# Side-chain swaps in a minibinder against a bacterial helix-turn-helix protein

The target is a bacterial helix-turn-helix domain-containing protein.

Target sequence: MNIGITLRQIRKDKKMTQQELADKIEISRSYLSDIENGQKNPSVETVKKLADKLGVTVAYLTSGNKMLSDLTDDEKKEQLSQLRFKLNQDNTKLELNLKSNLFELIQRDLKYLDVHYFNNVYNFYELEKTEDDNLLFISVLLQMLRQHKMSGSKEAYDDIINDFDDFLKRYLNIK

Starting binder sequence: NDKLSSEDVPKYLFVMMDFIEELIERFPDKSDRLRKVLNRVFKLAFNPGEFTEEIKDEIIQELEDILSD

A model of the two together, with the target as the first chain:
Amino acid sequence: MNIGITLRQIRKDKKMTQQELADKIEISRSYLSDIENGQKNPSVETVKKLADKLGVTVAYLTSGNKMLSDLTDDEKKEQLSQLRFKLNQDNTKLELNLKSNLFELIQRDLKYLDVHYFNNVYNFYELEKTEDDNLLFISVLLQMLRQHKMSGSKEAYDDIINDFDDFLKRYLNIK
Amino acid sequence: NDKLSSEDVPKYLFVMMDFIEELIERFPDKSDRLRKVLNRVFKLAFNPGEFTEEIKDEIIQELEDILSD
């Protein structure tokens, strides 16, 4: 699952034979074939030369995932067009997509813990539904926890604690 | 700020948060810079009255700068 598979994919995307690519990157065709088939592992220096002559990052070549610099200028510009589109989109369409997710969720074979978890969310919503700041805080807190779960840090811990402390003081009327 | 409706503020904030999370997943080489922007948006969500059209445009520009590097 490594450089050989990615190298073959880049060659096929450029519609090149092994001989043509080997010529372009200045190696023998037999060496290229051995790399593509996983029979030889090129050195770090050879990987850097391959990436340079192919016009891709070393990270792309070794991982199979395009980095930002592996994107064309048009592809880079396209990244933000979806954001701008959604920001200008009518709320109704965005709401329908989220409702669809919730509908799919409730169709699952949920167990008692799962259903009671969502019932607690429902009860909190009914209590706070006229208090946008409270709904926003709790919803964003869940998103923050999910975002930091795989990359927890002291900085993330301190941020969350400080934000929650501020919320609790306001929510519970504590000085 | 006069172009931004208060009822649209949650949409703008969540759309930007969700988009930035997607970028972090797709572009790990930029994840540290993108996480700083995401944290800025989280803080704005805790003080939504401070969210203005100018701040929205600043965040979009910062994302464009990160993606152009």
């Amino acid at each position: 699952m490594n450089i050989g598979i990615t190298l073959r994919q880049i060659r096929k995307d450029k519609k090149m034979t092994q001989q043509e690519l080997a010529d372009k990157i200045e190696i023998s065709r037999s060496y290229l074939s051995d790399i593509e088939n996983g029979q030889k592992n090129p050195s770090v220096e050879t990987v850097k030369k391959l990436a340079d002559k192919l016009g891709v990052t070393v990270a792309y070549l070794t991982s199979g995932n395009k980095m930002l610099s592996d994107l064309t200028d048009d592809e880079k510009k396209e990244q933000l067009s979806q954001l701008r589109f959604k920001l200008n989109q009518d709320n109704t369409k965005l709401e329908l997509n989220l409702k669809s997710n919730l509908f799919e969720l409730i169709q699952r074979d949920l167990k008692y813990l799962d259903v009671h978890y969502f019932n607690n969310v429902y009860n909190f919503y009914e209590l706070e539904k006229t208090e946008d700041d409270n709904l926003l805080f709790i919803s964003v807190l869940l998103q923050m926890l999910r975002q930091h779960k795989m990359s927890g840090s002291k900085e993330a811990y301190d941020d969350i604690i400080n934000d929650f402390d501020d919320f609790l003081k306001r929510y519970l009327n504590i000085k | 700020n006069d172009k931004l409706s208060s009822e649209d503020v949650p949409k703008y904030l969540f759309v930007m948060m969700d988009f930035i999370e997607e970028l972090i997943e797709r572009f790990p080489d930029k994840s540290d810079r993108l996480r700083k922007v995401l944290n800025r948006v989280f803080k704005l969500a805790f003080n939504p009255g401070e969210f203005t059209e100018e701040i929205k445009d600043e965040i979009i520009q910062e994302l464009e700068d990160i993606l152009s590097d």

Every structure and outcome described here is a computed prediction, and none comes from a binding experiment.

1. The first swap is M17->L, in helix 1 of the binder, where methionine rests against the target's V140 and Q143. The variant is thought to leave the binder just as able to bind the target. Leucine keeps Q143 but no longer reaches V140, which suggests that this one contact is dispensable. The starting design remains the best design so far.

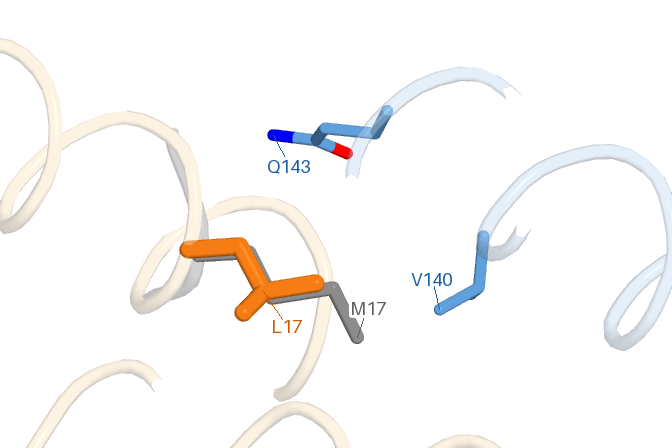
M17->L beside the target's V140 and Q143, with the old side chain in gray, the new one in orange and target residues in blue. The close-ups each come from a single predicted structure, whose polar contacts are dashed; the discussion ignores those that don't recur across predictions.

2. D18->S changes the next residue of helix 1, an aspartate that hydrogen bonds to the target's Q143. In the modelled complex, this is an affinity-reducing change. Serine makes no lasting contact with the target. It is shorter and uncharged, and probably cannot stand in for a carboxylate that accepts a hydrogen bond from the glutamine amide. D18 stays.

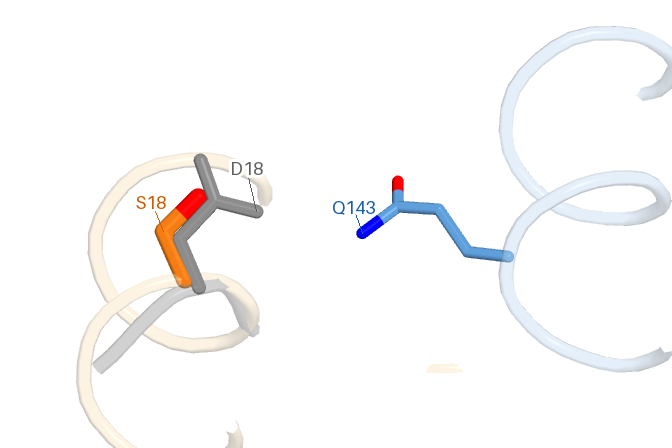
D18->S with the target's Q143.

3. The next variant is D8->E + M16->L + F46->L. In helix 1, D8 grazes the target's N91, and M16 grazes its L83 and L87. In helix 2, F46 lies against the target's F137, V140, M144 and D163. Under these swaps, the interface is expected to become neither stronger nor weaker. E8 remains peripheral, L16 settles against L83, and L46 keeps the old partners except M144. The binder's E64 also loses its salt bridge to the target's R84. Small gains and losses may cancel, and none of the swaps is carried forward.

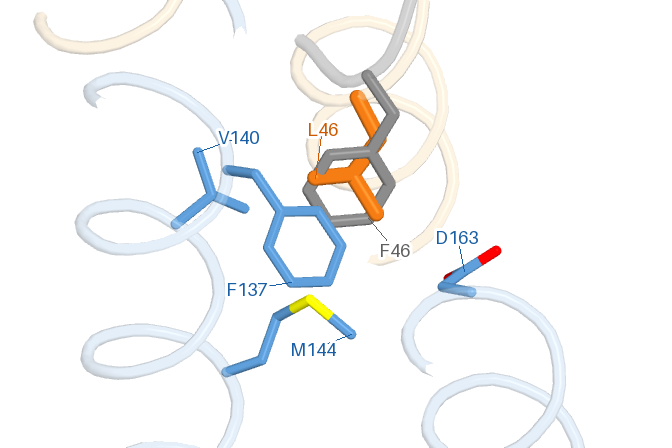
F46->L with the target's F137, V140, M144 and D163.

4. F42->L replaces a helix 2 ring that covers the target's V140, Q143 and M144. Compared with the best design so far, it is predicted to reduce affinity. Leucine holds only M144, and the binder's M17 slips off V140 as well. New packing between the binder's K11 and the target's N91 does not make up for this. The site probably needs the breadth of an aromatic ring, so F42 stays.

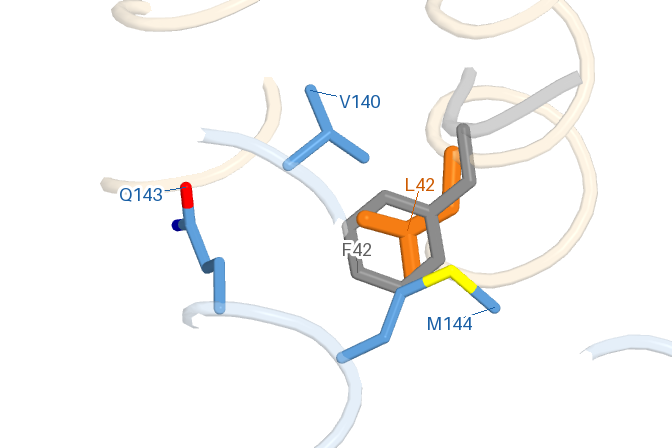
F42->L with the target's V140, Q143 and M144.

5. L63->M alters a helix 3 residue that only brushes the target's L80 and L83. By the model's reckoning, the variant is as good a binder as the best design so far. The longer, flexible methionine packs against L80, and the binder's K11 again leans on the target's N91. These added contacts apparently contribute little, and the swap is set aside.

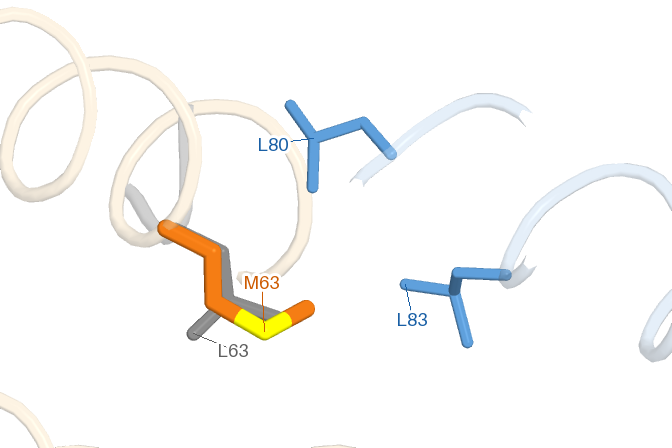
L63->M with the target's L80 and L83.

6. R35->K + F46->M + E64->N spans helices 2 and 3. R35 skims the target's Q147 and S151, while F46 sits on its F137, V140, M144 and D163. E64 packs against the target's L80 and forms the salt bridge with R84. With these swaps present, the binder's grip is expected to hold steady. K35 stays marginal, M46 gives up M144, and the neutral N64 keeps L80 without the salt bridge. The binder's F42 also loses touch with V140. The result suggests that the R84 charge pair is not essential, but the variant is not adopted.

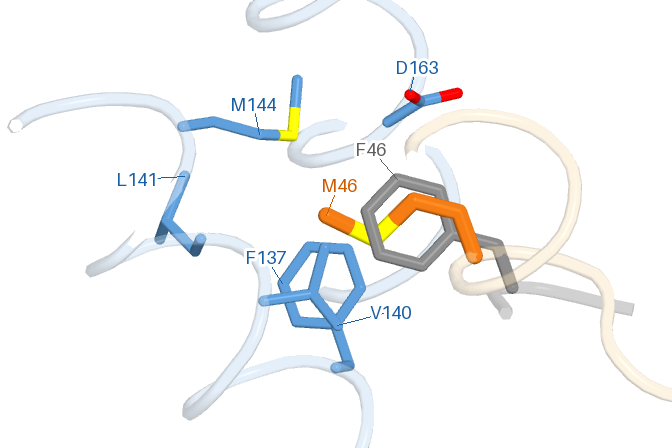
F46->M with the target's F137, V140, L141, M144 and D163.

7. D18->Q returns to the helix 1 aspartate that hydrogen bonds to the target's Q143. The variant is thought to leave the binder less able to bind. Glutamine finds no stable partner, and the binder's E21 stops packing against Q143. Since both a shorter and a longer neutral polar residue fall short here, the likely requirement is aspartate's reach, its charge or both. D18 is retained.

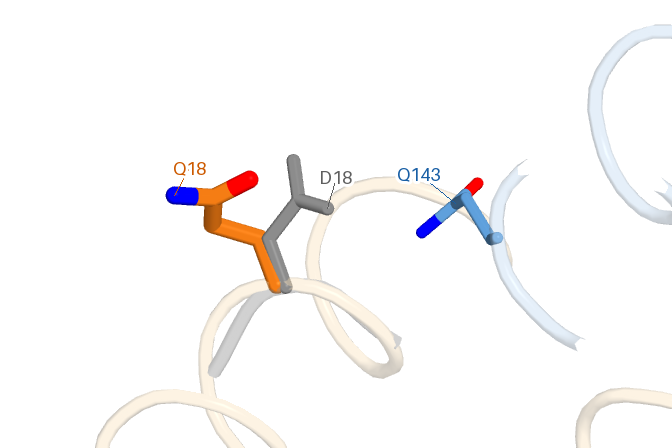
D18->Q with the target's Q143.

8. R35->F puts an aromatic ring in helix 2, where arginine makes only glancing contact with the target's Q147 and S151. For the computed complex, this is an affinity-neutral change. The ring rests on Q147, and the binder's K11 picks up packing with the target's N91. A polar glutamine at the edge of the interface may offer a hydrophobic ring little reward. The swap is not kept.

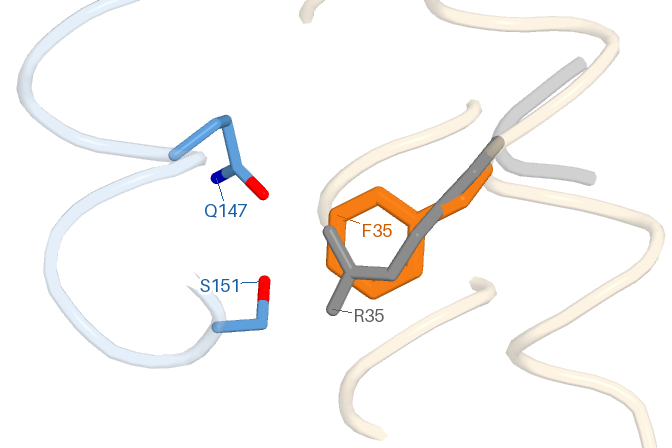
R35->F with the target's Q147 and S151.

9. Y12->L changes a helix 1 tyrosine that leans on the target's L87. Under this swap, the interface is predicted to keep its strength. Leucine preserves the L87 contact, so hydrophobic bulk seems sufficient, without a ring or hydroxyl. Elsewhere, the binder's K11 and F19 gain packing with the target's N91 and Q82, respectively. The binder's E22 forms a salt bridge with the target's K86, while the E64 bridge to R84 disappears. Y12 stays.

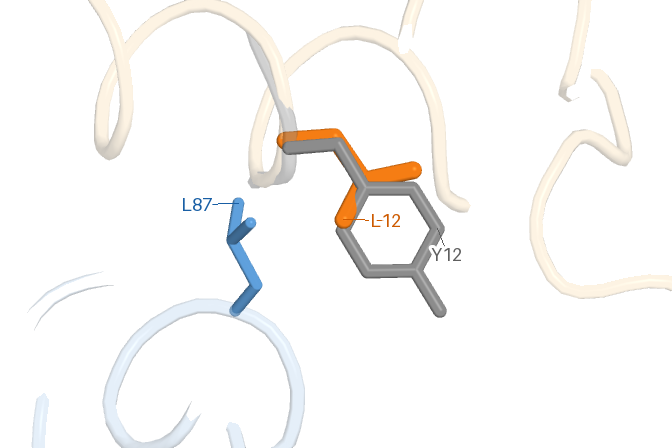
Y12->L with the target's L87.

10. L13->F + K43->N + I66->M changes a residue in each helix. All are on the fringe of the interface: L13 near the target's L136, K43 near its D159 and D163, and I66 near its L68. Compared with the best design so far, the combination is predicted to preserve affinity. F13 packs against L136, while N43 and M66 still make only faint contact. The binder's F27 loses the target's Q79. The interface seems largely indifferent to this trade, and the starting design remains in place.

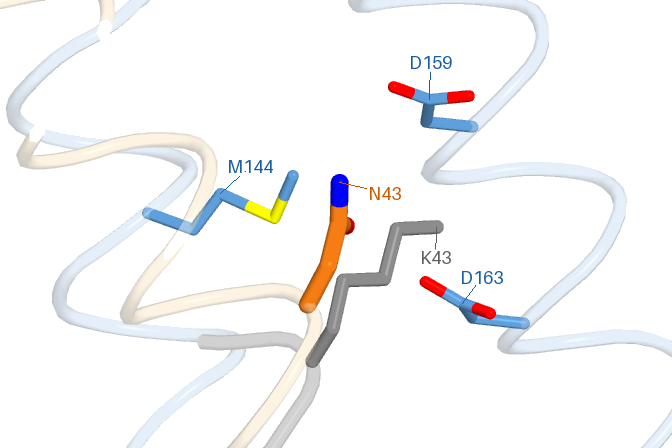
K43->N with the target's M144, D159 and D163.

11. S68->F sits at the end of helix 3, where the binder's small serine scarcely reaches the target's K76. By the model's reckoning, the variant is a stronger binder than the best design so far. The ring lies against the target's D73, K76 and K77. Lysines have long hydrocarbon stems beneath their charged tips, and covering these plausibly helps anchor the helix end. The binder's loop residue D29 also begins to pack on the target's M67 and hydrogen bond to the backbone of its L68. The binder's K11 gains packing with N91, while R26 and F27 let go of the target's Q79. This variant becomes the best design so far.

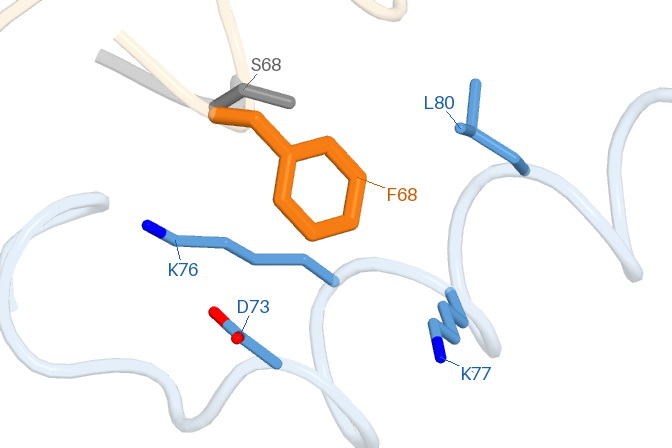
S68->F with the target's D73, K76, K77 and L80.

12. L34->F + A45->G + L67->F is made on the design carrying F68. In helix 2, L34 has no consistent target contact, and A45 touches the target's L136 and V140. In helix 3, L67 packs against the target's L68 and L80 and makes a backbone hydrogen bond to K76. With these swaps present, the binder's hold is expected to tighten. F34 reaches the target's L68, and F67 adds packing with K76 and Q79 to the old contacts. G45, having no side chain, nearly withdraws from the interface. The binder's R26 regains its hydrogen bond to Q79, N39 gains one to the target's H148, and F42 extends to Q147. The binder's F19 loses Q79, and K43 loses a salt bridge to D163. Fuller packing around the target's L68 is a plausible explanation, but no swap is tested alone, so the credit belongs to the set. All three are carried forward in the best design so far.

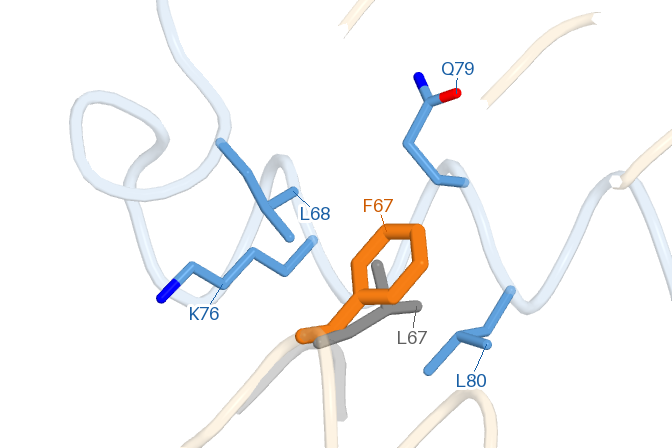
L67->F with the target's L68, K76, Q79 and L80.

13. F42->Y adds a hydroxyl to the helix 2 ring, which now spans the target's V140, Q143, M144 and Q147. The variant is thought to leave the binder about as able to bind as before. Tyrosine keeps the hydrophobic V140 and M144 but loses the glutamines, and the binder's N39 releases H148. Meanwhile, the binder's F19, E21 and E64 gain contacts with the target's Q79, Q147 and R84, respectively. Taken with the earlier leucine result, this suggests that an aromatic ring is the useful feature. The swap is not kept.

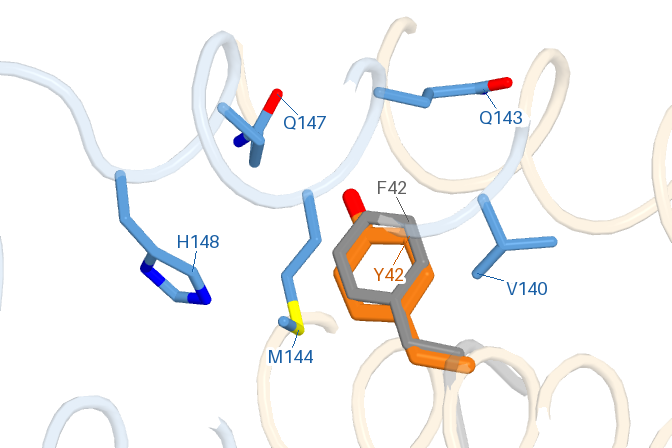
F42->Y with the target's V140, Q143, M144, Q147 and H148.

14. F46->L is now tried alone. This helix 2 phenylalanine currently contacts the target's F137, V140, L141, M144 and D163. In the modelled complex, the swap is an affinity-neutral change. Leucine retains all but L141, and the binder's E64 recovers its salt bridge with the target's R84. Unlike binder position 42, this site seems content with a nonaromatic hydrophobic side chain, in keeping with the earlier combinations containing leucine or methionine. F46 remains.

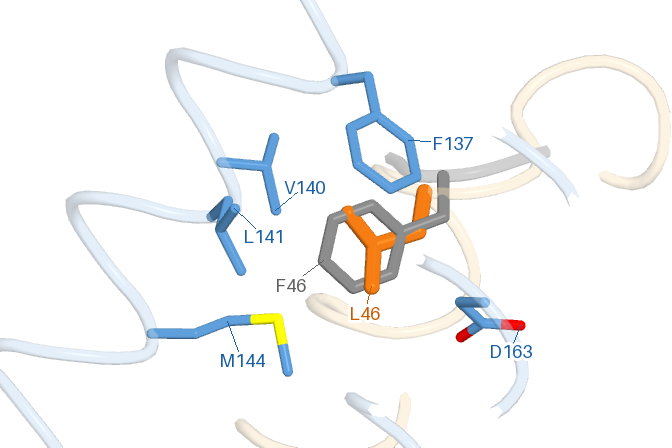
F46->L with the target's F137, V140, L141, M144 and D163.

15. V15->I slightly enlarges a helix 1 residue that nestles against the target's K86 and L87. Under this swap, the computed interface becomes neither stronger nor weaker. Isoleucine keeps those partners and also reaches the target's L94, while the binder's P10 meets L136. Valine probably fills the useful space already, and it stays.

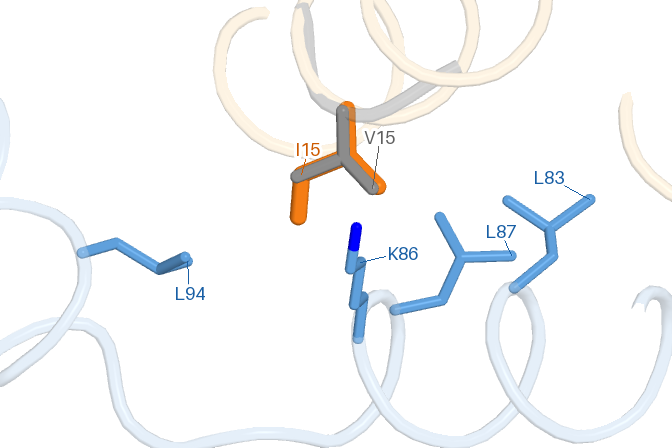
V15->I with the target's L83, K86, L87 and L94.

16. The next variant is S6->F + F46->L + E62->L. Neither S6 in helix 1 nor E62 in helix 3 has a regular target partner, while F46 covers the target's patch of F137, V140, L141, M144 and D163. Compared with the best design so far, the variant is predicted to preserve affinity. F6 and L62 also stay clear of the target, L46 again gives up L141, and the binder's K43 stops packing on D159. The outcome matches that of F46->L alone, suggesting that hydrophobic groups add nothing where they meet no target surface. None of the swaps is adopted.

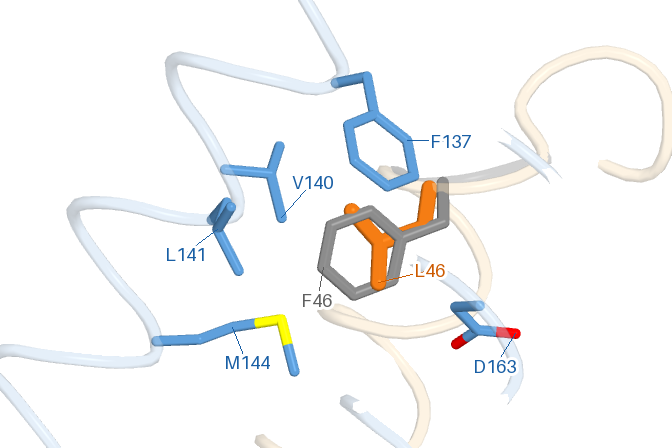
F46->L with the target's F137, V140, L141, M144 and D163.

17. F19->Y changes a helix 1 ring that rests on the target's L83. By the model's reckoning, the variant binds as well as the best design so far. Tyrosine keeps L83 and adds a hydrogen bond to the backbone of the target's Q79. A hydroxyl must give up bonds with water to make such a contact, which may explain the lack of net gain. F19 stays.

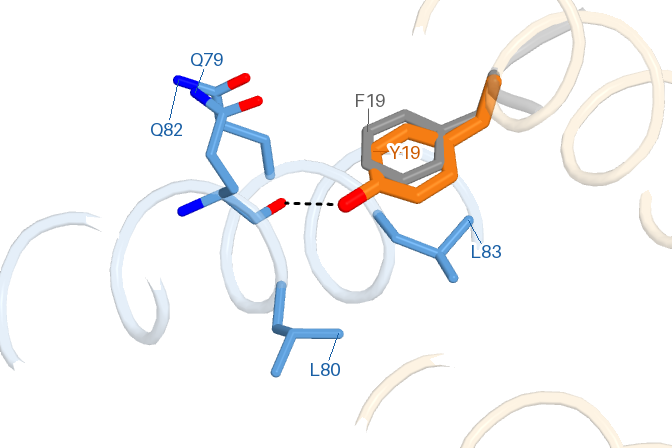
F19->Y with the target's Q79, L80, Q82 and L83.

18. D57->Q removes a negative charge from helix 3, at a position with no persistent target contact. With this swap present, the binder's hold is expected to stay the same. Glutamine finds no partner either, which probably accounts for the result. Farther away, the binder's K43 trades packing on the target's D159 for a salt bridge with D163. The swap is not kept.

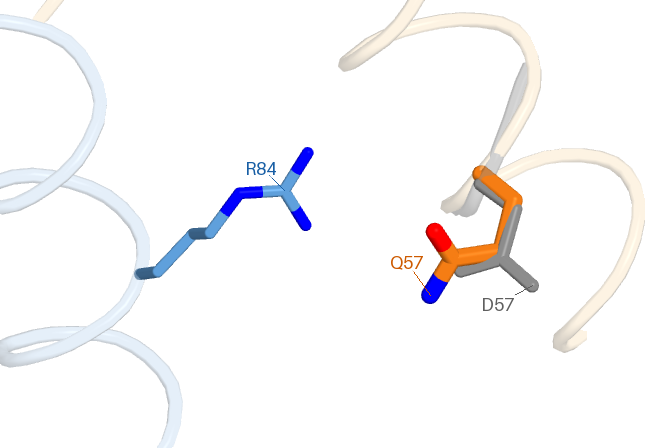
D57->Q with the target's R84.

The best design overall comes from variant 12 and carries L34->F + A45->G + L67->F + S68->F. It is predicted to bind far better than the starting design, and its interface is modelled with confidence.

Final binder sequence: NDKLSSEDVPKYLFVMMDFIEELIERFPDKSDRFRKVLNRVFKLGFNPGEFTEEIKDEIIQELEDIFFD

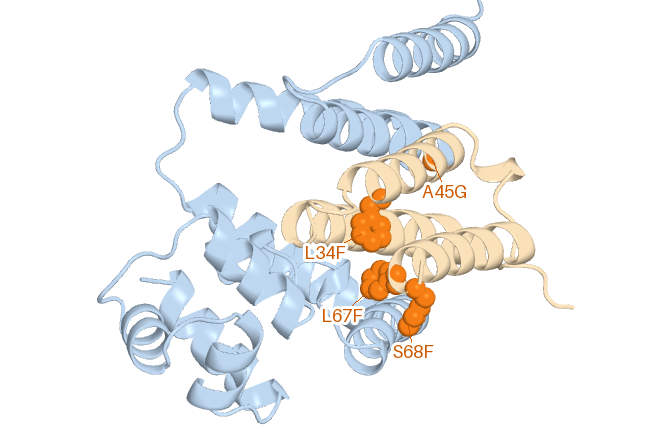
The whole final complex, with the target in pale blue, the binder in pale orange and the side chains that differ from the start as orange spheres.

The predictions favor a binder that covers two regions of this target. Around the target's V140, Q143 and M144, they favor aspartate at binder position 18 for the hydrogen bond to Q143, and an aromatic ring, phenylalanine or tyrosine, at 42. Binder position 46 is more forgiving and accepts leucine as well as phenylalanine.

In the other region, running from the target's M67 to L87, the predicted gains come with added aromatic bulk. The clearest case is phenylalanine at binder position 68, against the target's D73 and K76. Phenylalanines at 34 and 67, both touching the target's L68, are favored as a set with glycine at 45. Binder positions 12, 15 and 19 supply hydrophobic packing on the target's L83 and L87 and tolerate conservative swaps. The binder's K11, F14 and E21 also keep extensive contacts, though no variant tests their importance.

The swaps to avoid, according to the predictions, are serine or glutamine at binder position 18 and leucine at 42. Little is expected from preserving the salt bridge to the target's R84, adding an isolated contact at the rim, or placing hydrophobic side chains where they do not reach the target.